Designing a minibinder against lumazine synthase

The surface this binder covered on bacterial 6,7-dimethyl-8-ribityllumazine synthase was built mainly from two helices and their neighboring loops. It offered a hydrophobic patch of phenylalanine, proline and leucine, bordered by histidines, a glutamate and an arginine. The structures below were computed, and every verdict on binding was a prediction drawn from a modeled interface, not a measurement.

Target sequence: MRVPPQSVPHSEAVAGCKIHALQTASAPGNARVAIAVSKYNEAITGRLVNGAVETLNAAGVSSERIEISEVPGAFELPLAAHALASSGQFAAVLCLGAVIRGETTHDQHINTAVANGLERVGRQHGLPVLFGLLTCETRSQAEARAGGDVGNKGDECAKAAIAMMNLLEDLPKN

Starting binder, with 68 residues and three helices: GGLSMDEIIDVYYELYDNGEEDDEEKMKELYKEYLKVLYGDDYSEDFFSEEKFEDFKEVLKLLYKKSQ

The predicted pose of the binder on its target:
Amino acid sequence: MRVPPQSVPHSEAVAGCKIHALQTASAPGNARVAIAVSKYNEAITGRLVNGAVETLNAAGVSSERIEISEVPGAFELPLAAHALASSGQFAAVLCLGAVIRGETTHDQHINTAVANGLERVGRQHGLPVLFGLLTCETRSQAEARAGGDVGNKGDECAKAAIAMMNLLEDLPKN
Amino acid sequence: GGLSMDEIIDVYYELYDNGEEDDEEKMKELYKEYLKVLYGDDYSEDFFSEEKFEDFKEVLKLLYKKSQ
């Protein structure tokens, strides 16, 4: 049994530092956000999109500032993310997908390949690129994480995108 | 070595402009370059999948049409 973590108050020494605290409630005021979403398992990934869009809307990113691009499968997420990031139009790119284990012999490598590709896109463009690929043993586990009892990975990615957009706004620019 | 993501896209656009977007051999070589971008040092020739190759071509075609 795991006890939920408790917050730890900052020591006086830590409280004296300049702190860029996570800010997930409001996005930068004119941010545009891209979502690349895999159509593979679209009943699941559609729920990821719904969670992401609801969270972005709640943070002040209206739907007209959100662009959704569909791709056939998770392997295409890095290519789409690269094209979206290269456009210079977006403050963040969310990449959403779902793979159920055992569907191909290469599915054990897909997380690593997509994660590596997305990390490169983010680093190359200095832009938050969020990894929202579910890889689950069963469809029920994926559904639980796409708006079911565990939560919504799309919501989690949107919150991370908001936090990173705010952080990059606050950090020194070259 | 290998191609960057930008170079992969540029090669595809040139192939398309030359009417060669259906050249299976050239497109398969381009897809292998994409797999090398994704997998890096973990790349293996065994990772080639005909189904995923068709998906790769579909996305590049959509990007080309958007760029027009």

Each variant was made from the best design so far and compared with it.

1. The first variant changed the binder's leucine 38 to valine, phenylalanine 47 to leucine and aspartate 55 to glycine. Leu38, in helix 2, had rested on the target's Phe75 and Pro78; Phe47, in a loop, on its His109; and Asp55, in helix 3, on its Pro72 and Glu76. Computed binding hardly moved, and the starting design stayed. Val38 met the target's Phe75 and Ala113, Leu47 found no lasting partner, and Gly55 only grazed the surface. The binder's Tyr31 and Tyr34 gained packing against Phe75, so gains may have offset losses.

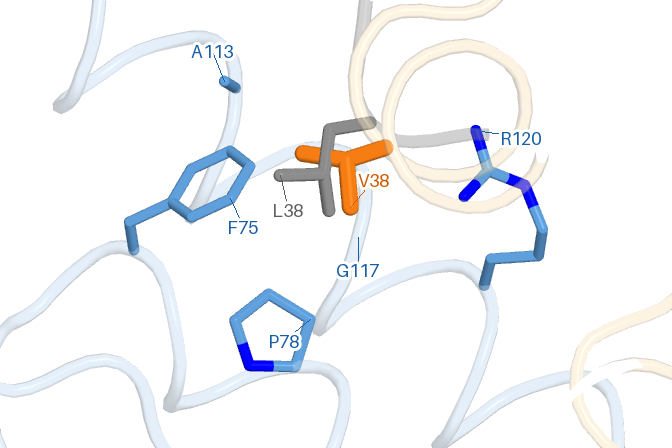
Leucine 38 to valine near the target's Phe75, Pro78 and Ala113, with the old side chain gray, the new one orange and target residues blue. Here and below, any dashes link polar atoms that lie close in one sampled model; only those that persist from model to model count as bonds in the text.

2. Tyrosine 39 to valine in helix 2 came with aspartate 42 to glutamine in the loop and leucine 60 to valine in helix 3. Tyr39 had lain against the target's Phe75, His109 and Ala113, Asp42 had brushed its Thr112, and Leu60 had touched its Leu79. The variant ranked far lower and was dropped. It could not be placed reliably on the target, leaving no contacts to interpret and no single substitution to blame.

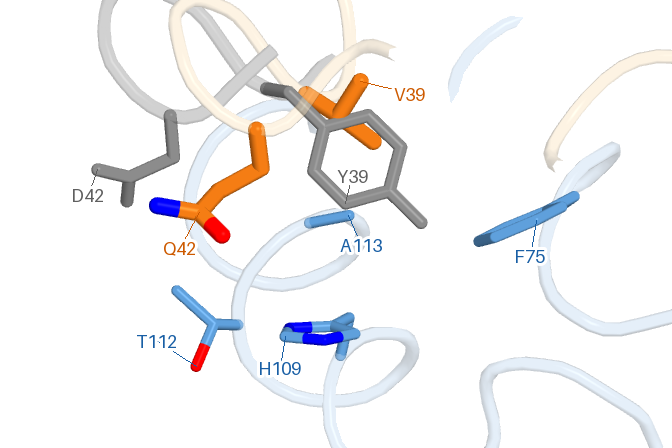
Tyrosine 39 to valine and aspartate 42 to glutamine, with the target's Phe75, His109, Thr112 and Ala113.

3. Phenylalanine 56 to tryptophan enlarged a helix 3 ring that had leaned on the target's Leu79. The calculation disfavored it. Trp56 only skimmed the target's Glu76 and Leu79, and the binder's Asp55 lost its packing against Glu76. The larger ring probably fitted this space poorly.

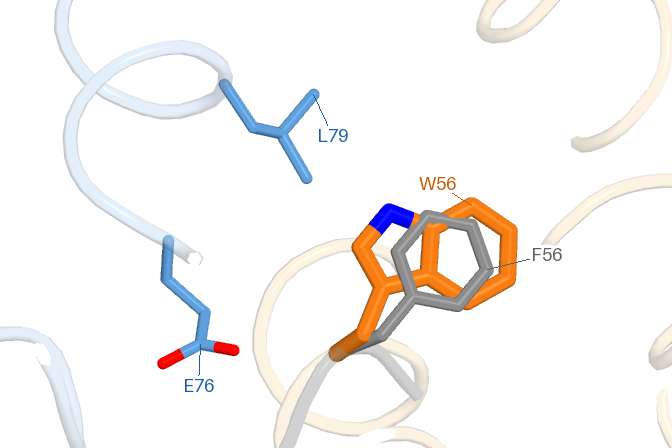
Phenylalanine 56 to tryptophan beside the target's Glu76 and Leu79.

4. Phenylalanine 47 to aspartate put a charge in the loop where a ring had met the target's His109. Computed binding went down. Asp47 made only glancing contact with the target's His106, and the binder's Lys66 lost a salt bridge to the target's Glu67, although Tyr31 and Tyr34 gained packing on the target's Phe75. A short, strongly hydrated carboxylate was likely a poor replacement for a nonpolar surface.

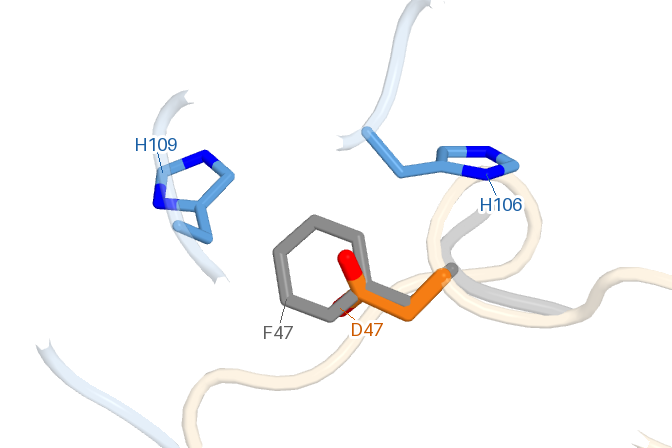
Phenylalanine 47 to aspartate near the target's His106 and His109.

5. In helix 1, methionine 5 to leucine altered a side chain that had spanned the target's Pro78, Leu79 and His82. This variant ranked lower. Leu5 held on to His82 alone, suggesting that methionine's longer, flexible chain reached places that branched leucine could not.

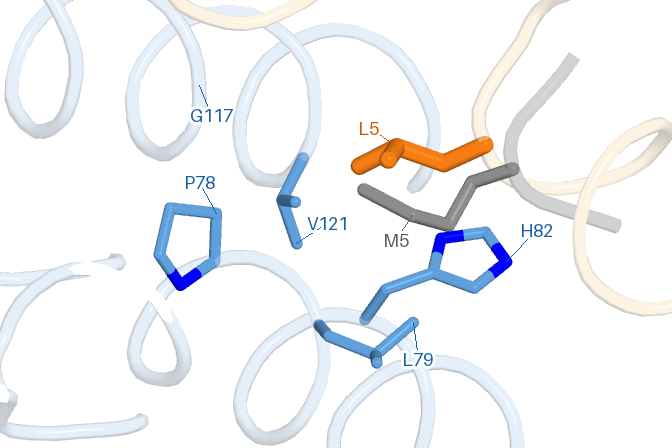
Methionine 5 to leucine, with the target's Pro78, Leu79 and His82.

6. Phenylalanine 47 to leucine, now on its own, replaced the loop ring resting on the target's His109. The ranking was essentially unchanged, and phenylalanine stayed. Leu47 settled against the target's His106 instead, while the salt bridge from the binder's Lys66 disappeared. Set beside the aspartate result, this suggested that nonpolar bulk mattered more here than aromaticity, and that the salt bridge was dispensable.

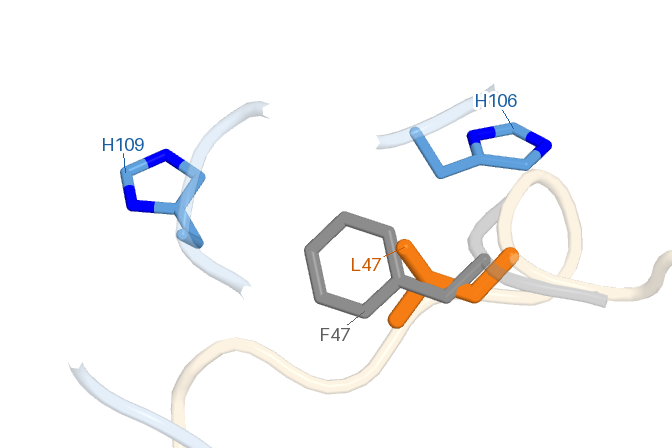
Phenylalanine 47 to leucine near the target's His106 and His109.

7. Tyrosine 39 to phenylalanine removed the hydroxyl from the helix 2 ring that touched the target's Phe75, His109 and Ala113. The calculation showed no clear preference, so tyrosine remained. Phe39 kept all three partners, though the binder's Asp55 slipped off the target's Glu76. The hydroxyl apparently added little.

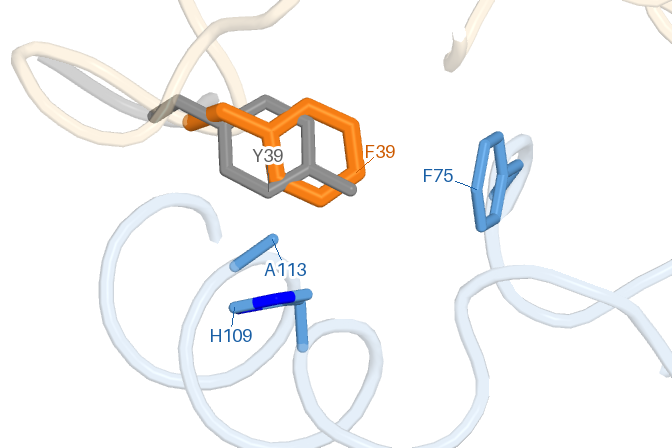
Tyrosine 39 to phenylalanine among the target's Phe75, His109 and Ala113.

8. Leucine 60 to valine, this time alone, shortened a helix 3 side chain in contact with the target's Leu79. Computed binding fell. Val60 scarcely reached Leu79, and the binder's Asp55 again lost its packing on the target's Glu76. Lost reach was the likely cause, and it may have contributed to the result of variant 2.

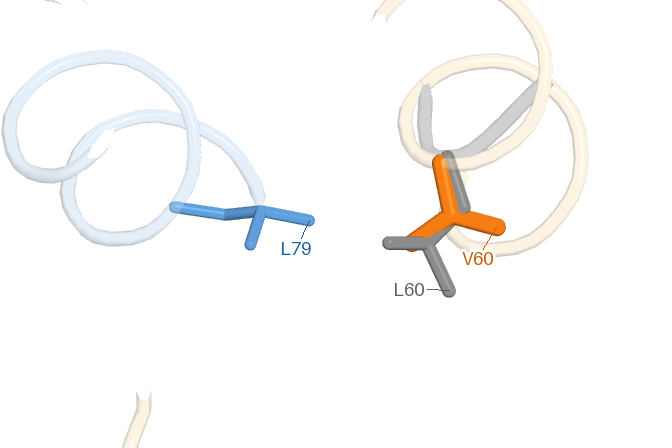
Leucine 60 to valine beside the target's Leu79.

9. Further along helix 3, leucine 63 to isoleucine moved the branch point of a side chain covering the target's Leu79 and Ala83. The two designs ranked about level, and leucine was retained. Ile63 covered the same pair, so either shape seemed to supply enough hydrophobic surface.

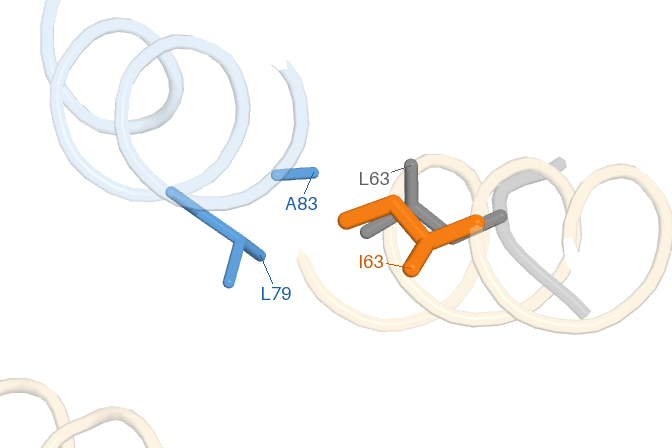
Leucine 63 to isoleucine, with the target's Leu79 and Ala83.

10. Tyrosine 39 to leucine took away the ring that had met the target's Phe75, His109 and Ala113. Computed binding held steady, and the substitution was not kept. Leu39 retained only Ala113, while the binder's Lys52 gained a salt bridge to the target's Glu76. That bridge may have compensated, or the ring may simply have been unnecessary.

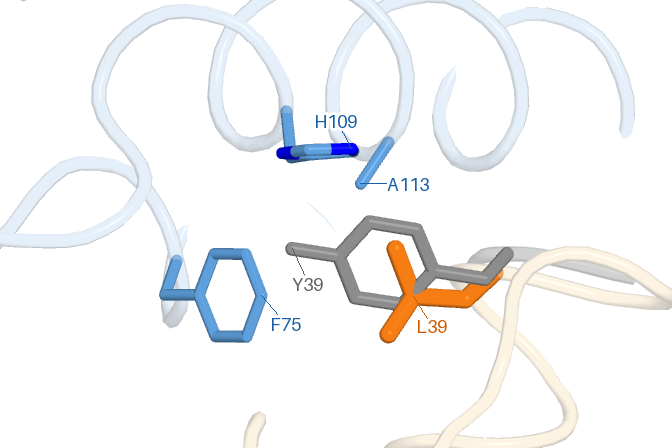
Tyrosine 39 to leucine near the target's Phe75, His109 and Ala113.

11. Lysine 52 to histidine exchanged a flexible, charged helix 3 side chain, which had lain against the target's Phe75, for a compact ring. The calculation favored this variant, and it became the best design so far. His52 also contacted Phe75, so the contacts alone did not explain the gain. A stiffer, mostly neutral ring may have suited that aromatic neighbor better.

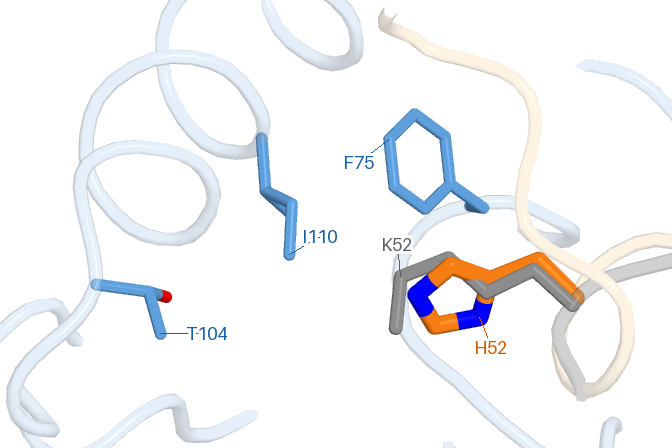
Lysine 52 to histidine, with the target's Phe75, Thr104 and Ile110.

12. With His52 in place, aspartate 55 to asparagine changed a helix 3 residue that had touched the target's Pro72 and Glu76, its negative charge close to the glutamate's. Computed binding went up, and the substitution was carried forward. Asn55 preserved both contacts, probably relieving repulsion while filling the same space. Glycine in variant 1 had also removed the charge but sacrificed packing, although the accompanying substitutions blurred that comparison.

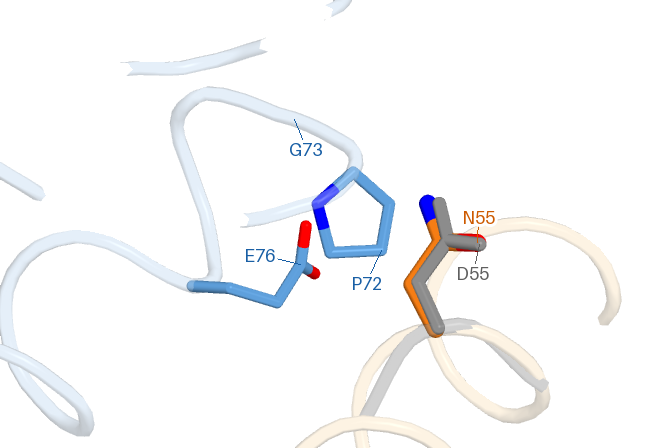
Aspartate 55 to asparagine beside the target's Pro72, Gly73 and Glu76.

13. Asparagine 18 to serine altered a helix 1 position with no persistent target contact. The variant ranked much the same and was set aside. Ser18 had no regular partner either, which probably explained the indifference. A backbone hydrogen bond from the binder's Leu38 to the target's Asn116 vanished without evident cost.

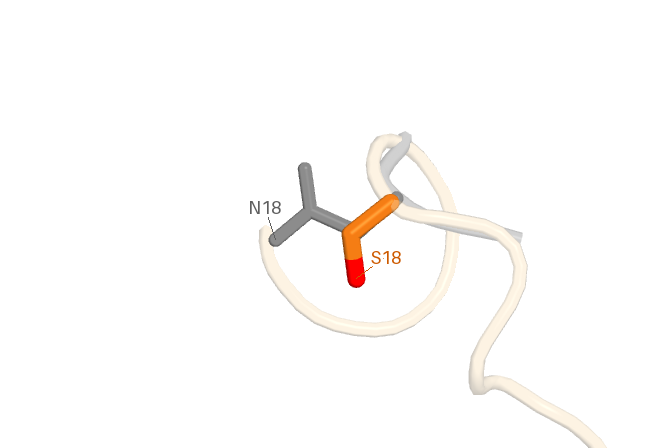
Asparagine 18 to serine, with no target residue near enough to draw.

14. Three substitutions came together in helix 2: tyrosine 31 to phenylalanine, leucine 35 to glutamine and valine 37 to leucine. In the best design so far, Tyr31 and Leu35 had lacked stable target contacts, and Val37 had only brushed the target's Arg120. The variant ranked higher, and all three were kept. Phe31, Gln35 and the unchanged Tyr34 now pressed against the target's Phe75. Leu37 lay along Arg120 and hydrogen-bonded to it through its own backbone, and the binder's Asn55 gained a hydrogen bond to the target's Glu76. Fuller burial of Phe75 and better reach toward Arg120 were plausible reasons, but no substitution could be credited alone.

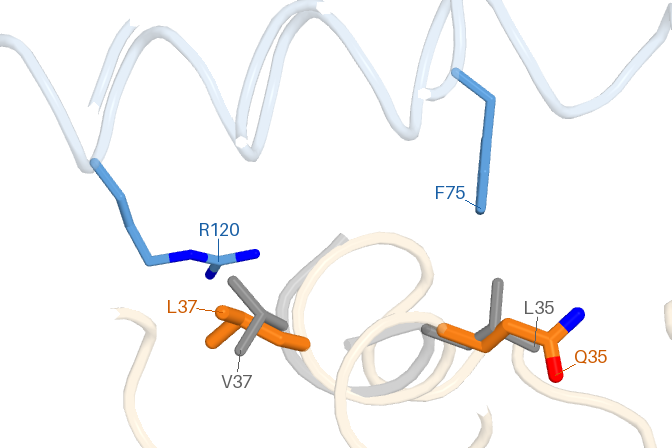
Valine 37 to leucine and leucine 35 to glutamine, with the target's Phe75 and Arg120.

15. Leucine 38 to valine trimmed a helix 2 side chain that by then touched the target's Phe75, Pro78 and Ala113. Computed binding was little changed, so leucine stayed. Val38 kept those partners and added a backbone hydrogen bond to the target's Arg120. The binder's Ser49 met the target's Thr105, and its Glu51 hydrogen-bonded to Thr104. Meanwhile, its Asp6 lost a hydrogen bond to the target's Gln124, and its Leu37 lost packing on Arg120. These shifts may have canceled out.

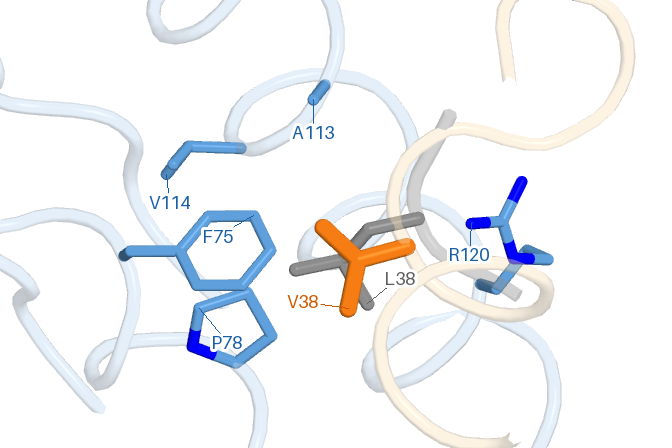
Leucine 38 to valine among the target's Phe75, Pro78, Ala113 and Arg120.

The best design overall was variant 14, which carried lysine 52 to histidine, aspartate 55 to asparagine, tyrosine 31 to phenylalanine, leucine 35 to glutamine and valine 37 to leucine. It ranked far higher than the start, and its interface was predicted with confidence.

Final sequence: GGLSMDEIIDVYYELYDNGEEDDEEKMKELFKEYQKLLYGDDYSEDFFSEEHFENFKEVLKLLYKKSQ

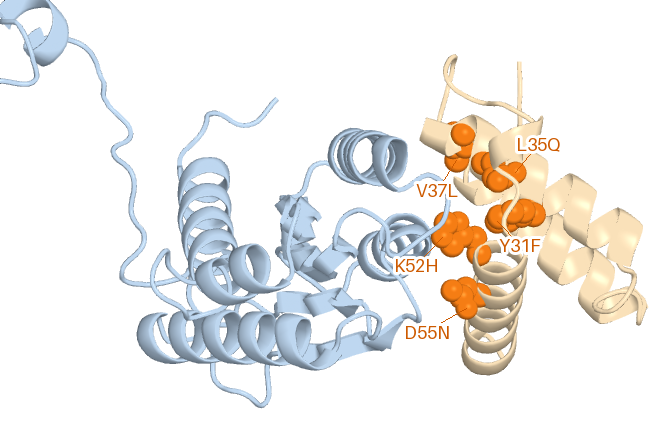
The final complex, with the target pale blue, the binder pale orange and side chains that differ from the start as orange spheres.

For this target, the predictions favored close cover of Phe75 and Leu79. Around Phe75 stood the binder's Phe31, Tyr34, Gln35, Leu38, Tyr39 and His52, with histidine preferred to lysine at 52. Around Leu79 stood its Met5, Ile9, Tyr34, Phe56, Val59, Leu60 and Leu63. At the edges, a neutral amide at binder position 55 suited the target's Glu76, and the binder's Asp6 hydrogen-bonded to the target's His82 and Gln124. Leu37, favored as a group with Phe31 and Gln35, engaged the target's Arg120.

The calculation tolerated other nonpolar choices in the binder: valine at 38, phenylalanine or leucine at 39, leucine at 47 and isoleucine at 63. It disfavored reduced reach at 5 or 60, tryptophan's bulk at 56, and aspartate at 47 or 55.